The target was a YdhG-like domain-containing protein from Enterococcus.

Target sequence: MKDINEFFSTISEPEHRKRAEELFDWTMKSYPQFNVVIKWNQPMFTDHGTFIIAYSSSKKHLSIAPETVAISAFKEAIEKSGYQHTDNIIKITWDQPIDFSLLKKIIDYNIQEKIDYTKFWRE

Starting antibody Fv, numbered sequentially along each chain: VH: QVQLVQSGAEVKKPGSSVKVSCKASGGSFLTRITSWVRQAPGQGLEYLGEVLALFQGYNYNKKFKGRVTITADKSTSTAYMELSSLRSEDTAVYYCARHSFGDNSDDDDSFYWGQGTMVTVSS VL: DVVMTQSPLSLPVTLGQPASISCRSSQSRDENEFFNIRNWFQQRPGQSPRRLIYKDSYLSSGVPDRFSGSGSGTDFTLKISRVEAEDVGVYYCMQIDQDGLTFGQGTKLEIK

Here is the predicted structure of the unmutated complex.
Amino acid sequence: MKDINEFFSTISEPEHRKRAEELFDWTMKSYPQFNVVIKWNQPMFTDHGTFIIAYSSSKKHLSIAPETVAISAFKEAIEKSGYQHTDNIIKITWDQPIDFSLLKKIIDYNIQEKIDYTKFWRE
Amino acid sequence: QVQLVQSGAEVKKPGSSVKVSCKASGGSFLTRITSWVRQAPGQGLEYLGEVLALFQGYNYNKKFKGRVTITADKSTSTAYMELSSLRSEDTAVYYCARHSFGDNSDDDDSFYWGQGTMVTVSS
Amino acid sequence: DVVMTQSPLSLPVTLGQPASISCRSSQSRDENEFFNIRNWFQQRPGQSPRRLIYKDSYLSSGVPDRFSGSGSGTDFTLKISRVEAEDVGVYYCMQIDQDGLTFGQGTKLEIK
């Protein structure tokens, strides 16, 4: 998978694809300093070479992967938005609105916590 | 130290499937890539595919046309590779390897191999 | 698809003499810090491979400094300054890219 358009093409339902495009466009507009690395069928957003957040899709939901520490830090807010989650991902069903205010908080948290970080992942 | 221990040797008939396991001890399982590589007798190394357990993210060598299925189980720190519709030319030693994404980590944290699993396909 | 072309495929060497193995990738390494990362592996007879060199020239932990690597553009090279008996085996170049791992054909190093 070489670019973001190939990722979008893997989302067969047009309305789901439009939601994924909206999320990607919002992210790049909000954080123009991010670089995008695409592997494992998902865009991963990096800042100064470290992982900040990734998006992926399934038949039932959009998935947000902000690292385990960020899910733990925002667990109450994630659940208050009505989202299911695991230790590693937040699940936004295609019927649920995207809570961009929450995503901004999570992304900003990761940027600040990793400001001096040099490795790709949190260890 | 990181160790990768694979399941034992297997003898299979053409048309059947084989599932090889690779259990990791030590180090981080979720944020490391487990790749599968095979080596036919007297031949070179051939990549089959990989998984990143954190995302359940997969990548496959297209040469195998969907005959390879790779999975990861974080509760047991074990990755699996299943090769279906076996042929005699699939006779090989199958290796798992664990490595980082990117190159900003120390050598001790970056690339390890399992002991190999001999799979023999014969009638 | 990335293609890795390795030469020579057979390398008989006298003990104590230098050896050099070359590899050419069909893709340049300069695009991304996460992709087109070039490595060298050693596989001794009957053993799993082990990494010698990563990022063209960085020596893996525990690898003797008689091994060295260099690279430019699509070409990269492994050198052994003085071949020892323990160096017998097959050497593989490998590139990590967006589509996974691509190996060269292997170079069988033997003592004359």
């Amino acid at each position: 998978m070489k670019d973001i358009n190939e990722f979008f093409s893997t989302i067969s339902e047009p309305e789901h694809r439009k939601r994924a495009e909206e999320l990607f466009d919002w992210t790049m507009k909000s954080y123009p300093q991010f670089n995008v690395v695409i592997k494992w069928n998902q865009p991963m957003f990096t800042d100064h070479g470290t992982f900040i957040i990734a998006y992926s899709s399934s038949k039932k939901h959009l998935s947000i992967a902000p690292e385990t520490v960020a899910i733990s830090a925002f667990k109450e807010a994630i659940e208050k938005s009505g989202y299911q989650h695991t230790d590693n991902i937040i699940k936004i069903t295609w019927d649920q609105p995207i809570d961009f205010s929450l995503l901004k908080k999570i992304i900003d948290y990761n940027i600040q916590e990793k400001i001096d970080y040099t490795k790709f992942w949190r260890e | 130290q990181v160790q990768l221990v694979q399941s034992g040797a297997e003898v299979k008939k053409p048309g059947s499937s084989v599932k090889v396991s690779c259990k990791a001890s030590g180090g981080s399982f979720l944020t490391r890539i487990t790749s599968w590589v095979r080596q036919a007798p007297g031949q070179g190394l051939e990549y089959l595919g990989e998984v990143l357990a954190l995302f359940q993210g997969y990548n496959y060598n297209k040469k195998f046309k969907g005959r390879v299925t790779i999975t990861a189980d974080k509760s047991t720190s074990t990755a699996y590779m299943e090769l279906s519709s076996l042929r005699s030319e699939d006779t090989a030693v199958y290796y798992c390897a664990r490595h980082s994404f990117g190159d900003n980590s120390d050598d001790d944290d970056s690339f390890y191999w399992g002991q190999g699993t001999m799979v023999t396909v014969s009638s | 698809d990335v293609v890795m072309t390795q030469s020579p495929l057979s390398l008989p060497v006298t003990l104590g003499q230098p050896a050099s193995i070359s590899c050419r990738s069909s893709q340049s390494r300069d695009e991304n810090e996460f992709f087109n990362i070039r490595n060298w592996f050693q596989q001794r007879p009957g053993q799993s491979p082990r990494r010698l060199i990563y990022k063209d020239s960085y020596l893996s932990s525990g690898v003797p400094d008689r091994f060295s690597g260099s690279g430019s553009g699509t070409d990269f090279t492994l050198k052994i300054s003085r071949v020892e008996a323990e160096d017998v085996g097959v050497y593989y170049c490998m590139q990590i890219d967006q589509d996974g791992l691509t190996f060269g054909q292997g170079t069988k190093l033997e003592i004359k």

All structures were computed, and the binding outcomes are predictions drawn from them, not measurements.

The first variant combined VH Ser28 to Asn, Arg32 to Tyr and Phe55 to Tyr with VL Asp97 to Lys, and the model indicated impaired binding. VH position 32 lost its salt bridge to target Glu123. In CDR-H2, Tyr55 left target Trp40, Gln42 and Met44 for Asn88, Ile89 and a hydrogen bond to the Glu67 backbone. Either change could have contributed, and the starting design remained the template.

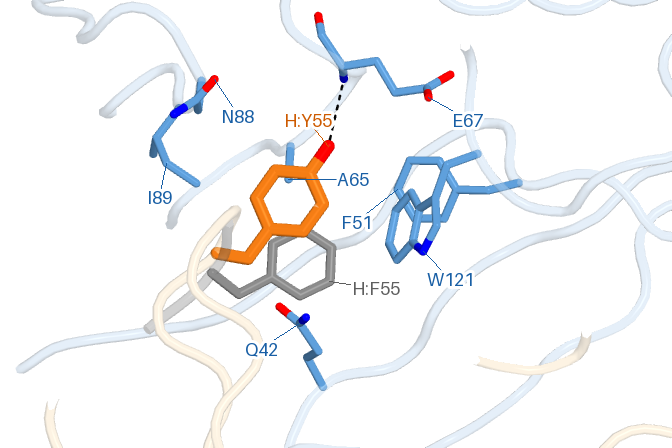
VH Phe55 to Tyr, with the old side chain gray, the new one orange and target residues, including Phe51, Glu67 and Trp121, blue. Only one of the repeated predictions is pictured each time, with dashes for its possible hydrogen bonds; a bond that most other predictions lack is treated as absent in the text.

With VL Glu31 to Pro, predicted binding stayed put. Neither residue at this CDR-L1 position made lasting contact with the target, and the template was kept.

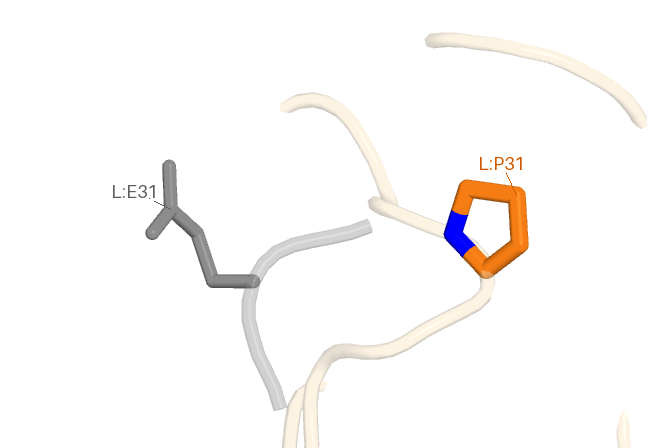
VL Glu31 to Pro, with the old binder overlaid on the new pose and no target residue near enough to draw.

With VH Phe101 to Tyr in place, modelled binding was far weaker than for the template. This CDR-H3 phenylalanine had nestled against target Lys39, Trp40, Met44 and Phe120, whereas tyrosine kept only Lys39. The added hydroxyl was probably hard to accommodate on this largely nonpolar surface.

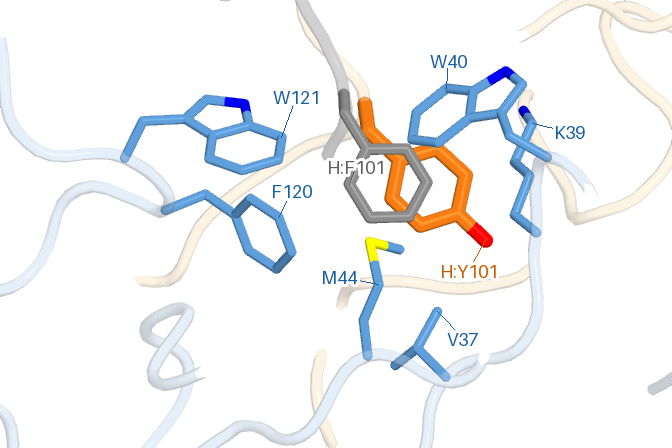
VH Phe101 to Tyr among target Lys39, Trp40, Met44 and Phe120.

Bearing VH Arg32 to Asn, the binder was predicted to bind with about unchanged strength, and the mutation was not adopted. The CDR-H1 salt bridge to target Glu123 disappeared, suggesting that it contributed little, as is common when water competes for charged groups.

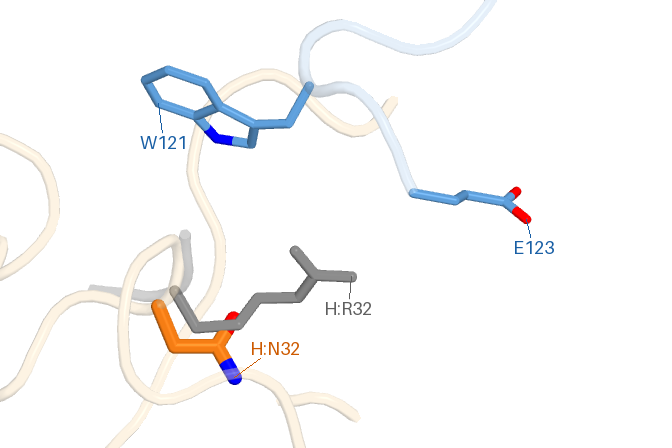
VH Arg32 to Asn near target Trp121 and Glu123.

When VH Gly57 to Val, Asn59 to Glu and Phe101 to Trp were introduced, computed binding declined sharply. VH Val57 settled against target Trp40 and VH Trp101 traded target Phe120 for Val37, while VH Phe55 lost its hold on Trp40. Crowding around that target tryptophan was one possible cause.

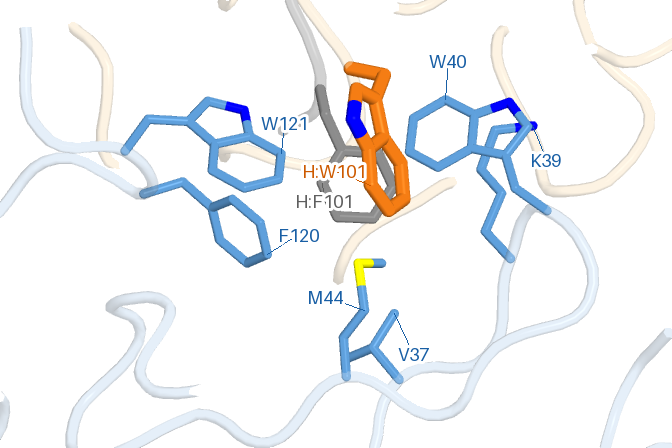
VH Phe101 to Trp with target Val37, Trp40, Met44 and Phe120.

The variant with VH Leu52 to Pro, Tyr58 to His and Phe101 to Pro was expected to bind less avidly than the template. VH Pro52 no longer reached target Trp121, and VH Pro101 touched Trp121 but gave up target Met44 and Phe120. New hydrogen bonds from the VH backbone to target Asn41 and Lys39 apparently did not compensate.

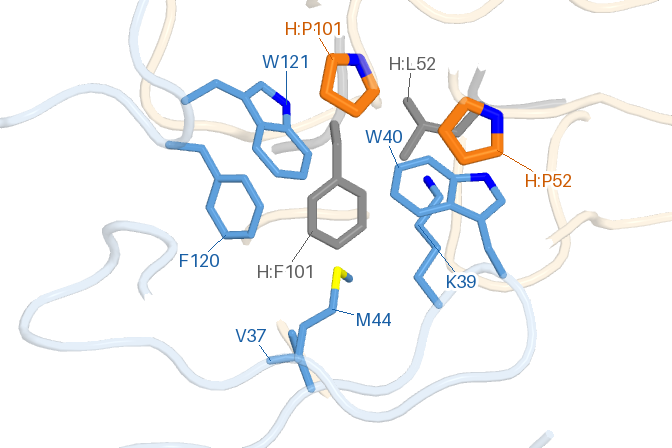
VH Phe101 to Pro and Leu52 to Pro beside target Lys39, Trp40 and Trp121.

For VH Phe101 to Trp alone, the model showed impaired binding. Tryptophan retained all of phenylalanine's partners and added target Val37, so the contacts did not explain the loss, though the larger ring may have fitted awkwardly. The steeper fall in the earlier Trp101 variant implied a further cost from its mutations at VH positions 57 and 59.

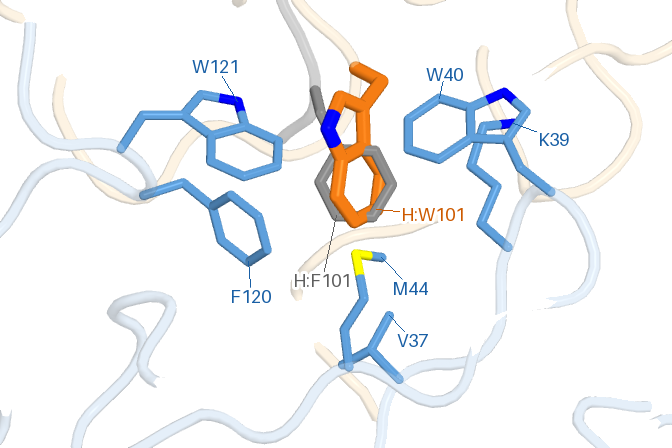
VH Phe101 to Trp against target Val37, Lys39, Trp40, Met44 and Phe120.

With VH Leu30 to Ser, Gly57 to Arg and Tyr58 to Trp plus VL Gln98 to Met, predicted binding went down steeply. The complex could not be modelled reliably, leaving the new contacts unknown. The original VH residues had only grazed the target, but Gln98 in CDR-L3 had hydrogen-bonded to the backbone of target Met1 and Ile38, which a methionine side chain cannot do well.

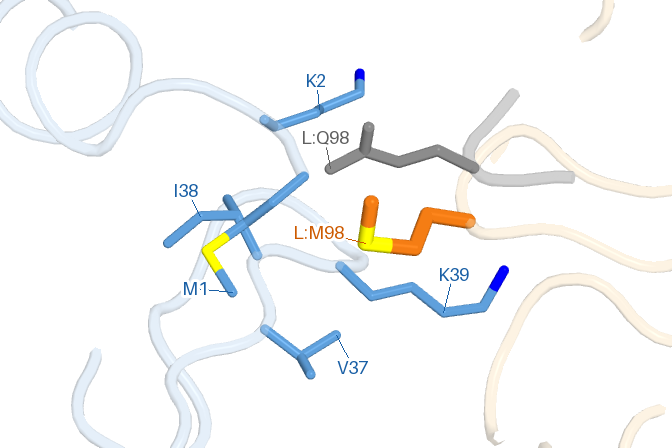
VL Gln98 to Met near target Met1, Ile38 and Lys39.

With VH Leu52 to Ile, Gln56 to Glu and Tyr58 to Thr in place, modelled binding was stronger than for the template. VH Ile52 lay against target Trp40 and Trp121 as leucine had, VH Glu56 had no stable partner, and VH Thr58 only brushed Trp40. Apart from a new contact between VH Leu30 and target Asn88, little explained the gain. This CDR-H2 variant became the template.

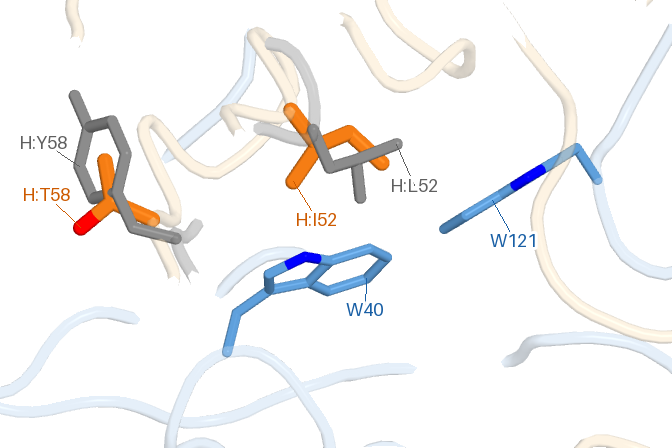
VH Leu52 to Ile and Tyr58 to Thr beside target Trp40 and Trp121.

Bearing VH Glu50 to Phe, VH Ile52 to Asn and VL Gln98 to Met, the binder was predicted to bind much less strongly. No trustworthy pose emerged. The mutations removed the charge paired with target Lys39, a hydrophobic partner of Trp40 and Trp121, and the amide bonded to the Ile38 backbone. Any of these could have mattered.

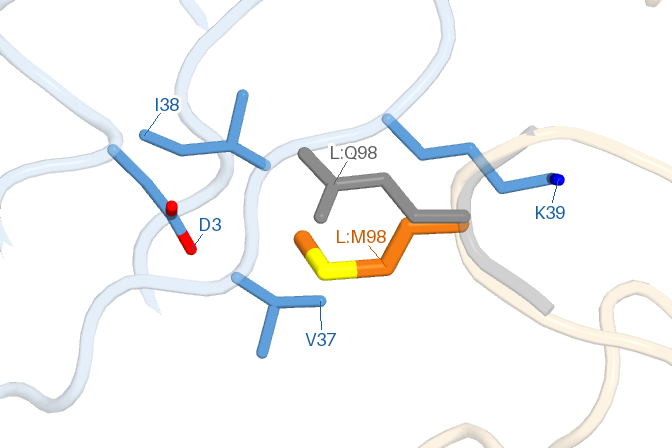
VL Gln98 to Met, overlaid on the template's pose, near target Val37, Ile38 and Lys39.

When VL Gln98 to Asn was introduced, computed binding held steady. The shorter amide still bonded to the backbone of target Ile38 and also engaged Met1 and Lys2, so it seemed an adequate substitute. The template was unchanged.

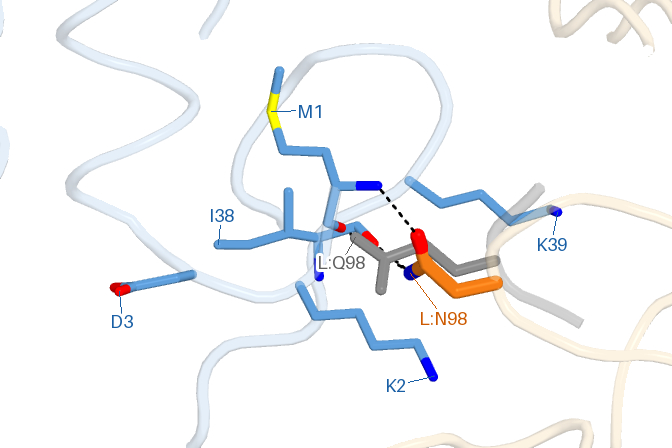
VL Gln98 to Asn with target Met1, Lys2, Ile38 and Lys39.

The VH Glu50 to Ile variant was expected to bind far less avidly than the template. This CDR-H2 glutamate had formed a salt bridge with target Lys39 and a hydrogen bond with Trp40. Isoleucine preserved only nonpolar contact with Trp40, and the pose shifted, costing VH Thr31 and Ile52 interactions with target Trp121. The carboxylate therefore appeared to anchor the binder's orientation.

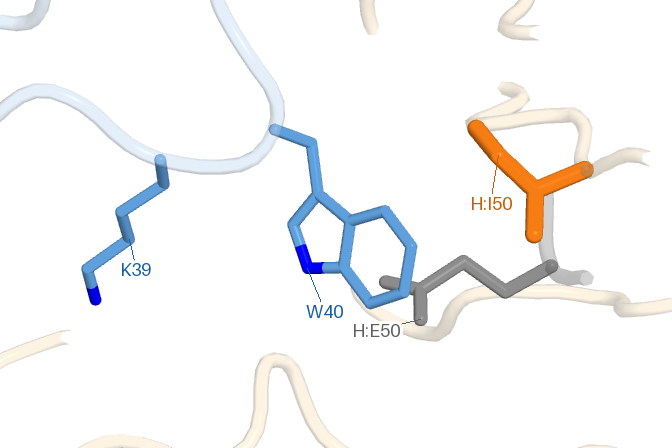
VH Glu50 to Ile beside target Lys39 and Trp40.

For VH Asn104 to Tyr, the model indicated improved binding. Neither residue touched the target consistently, but its CDR-H3 neighbours gained contacts. The VH Phe101 backbone hydrogen-bonded to target Trp121, while VH Asp103 met target Lys119 and bonded to the Phe120 backbone. Tyrosine may have acted indirectly by shaping the loop, and it was carried forward.

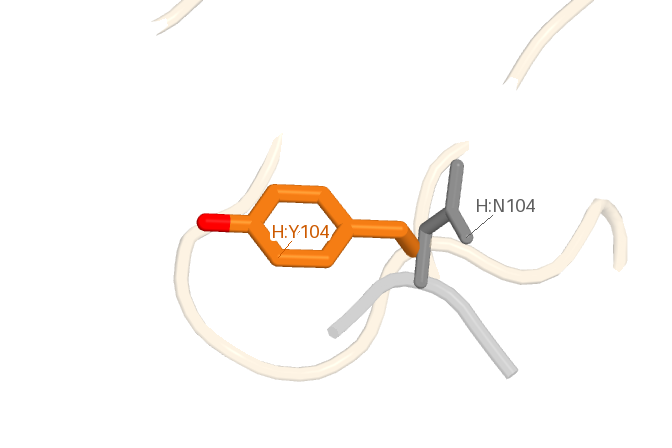
VH Asn104 to Tyr, with no target residue close enough to show.

With VH Phe55 to Leu and Asp107 to Gly plus VL Gln27 to Leu and Gln98 to Asn, predicted binding went up. VH Leu55 gave up target Ala54 and Ala65 but kept Trp40, Met44, Phe51 and Trp121, and its backbone bonded to Gln42. Nearby, VH Ala53 and Glu56 gained hydrogen bonds to target Asn88 and Thr86, respectively, perhaps because the smaller leucine let CDR-H2 settle differently. VL Asn98 maintained the bond to target Ile38, while VH Gly107 and VL Leu27 had no persistent contacts. No mutation could be credited alone, and all four entered the template.

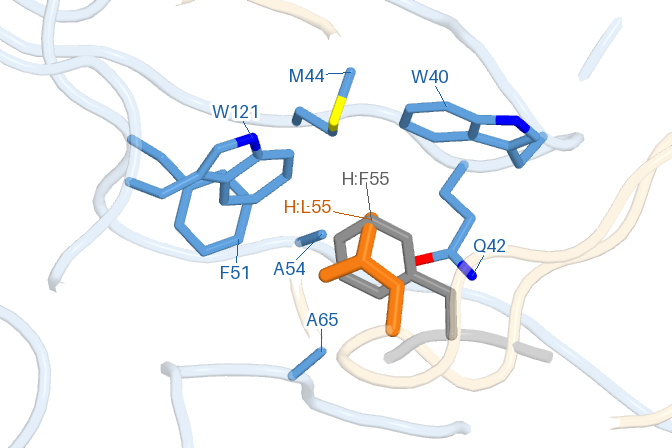
VH Phe55 to Leu among target Trp40, Gln42, Met44, Phe51 and Trp121.

With VH Ala53 to Leu, VH Leu55 to Tyr and VL Phe35 to Met in place, modelled binding was far weaker than for the template. Those new bonds to target Asn88 and Thr86 vanished, and VH Tyr55 missed target Met44, as in the first variant. VL Met35 only skimmed target Val37, where phenylalanine had covered Val37 and Lys39. Both the added CDR-H2 bulk and the lost CDR-L1 ring were plausible causes.

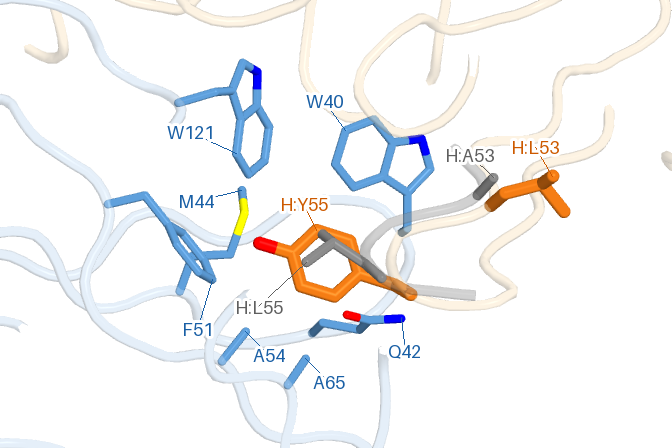
VH Leu55 to Tyr and Ala53 to Leu near target Trp40, Met44, Phe51 and Trp121.

Bearing VH Thr31 to Phe, Ile33 to Trp and Phe101 to Tyr with VL Phe34 to Gln, the binder was predicted to bind much less strongly. VH Phe31 extended to target Arg122 and Glu123, and VH Trp33 stayed on Trp40. However, VH Tyr101 held only target Trp40, and VL Gln34 lost target Val37, Gly49 and Phe120. Tyr101 probably contributed, given its earlier effect alone.

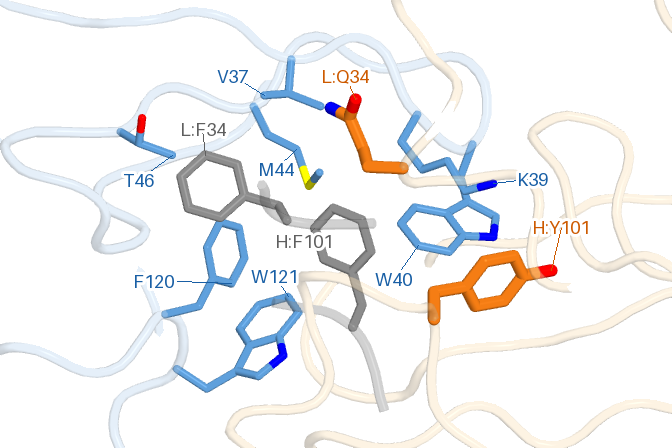
VH Phe101 to Tyr and VL Phe34 to Gln with target Val37, Trp40 and Phe120.

The best design carried VH Leu52 to Ile, Phe55 to Leu, Gln56 to Glu, Tyr58 to Thr, Asn104 to Tyr and Asp107 to Gly, with VL Gln27 to Leu and Gln98 to Asn. Its interface was modelled with confidence, and its predicted binding was far better than at the start.

Final sequence: VH: QVQLVQSGAEVKKPGSSVKVSCKASGGSFLTRITSWVRQAPGQGLEYLGEVIALLEGTNYNKKFKGRVTITADKSTSTAYMELSSLRSEDTAVYYCARHSFGDYSDGDDSFYWGQGTMVTVSS VL: DVVMTQSPLSLPVTLGQPASISCRSSLSRDENEFFNIRNWFQQRPGQSPRRLIYKDSYLSSGVPDRFSGSGSGTDFTLKISRVEAEDVGVYYCMQIDNDGLTFGQGTKLEIK

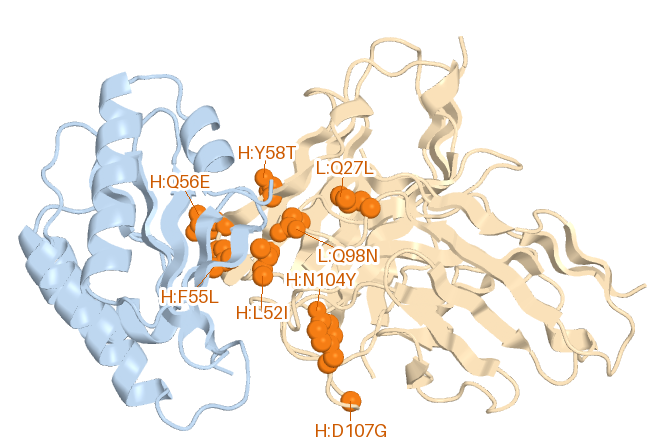
The final complex, with the target pale blue, the binder pale orange and the mutated side chains as orange spheres.

Overall, the predictions favored hydrophobic coverage of target Trp40, Met44, Phe120 and Trp121, supplied by VH Phe101 and aliphatic side chains at VH positions 33, 52 and 55, with VL Phe34 and Phe35 over target Val37. They also favored VH Glu50 opposite target Lys39 and an amide, Gln or Asn, at VL position 98 facing the target backbone. VH Tyr104 helped without direct contact, whereas the VH Arg32 salt bridge appeared dispensable. The clearest things to avoid were Tyr or Trp at VH position 101 and a hydrophobic replacement for VH Glu50. Tyr at VH position 55, larger residues at VH position 57 and Met at VL position 98 also looked unfavorable, but were tested only alongside other mutations.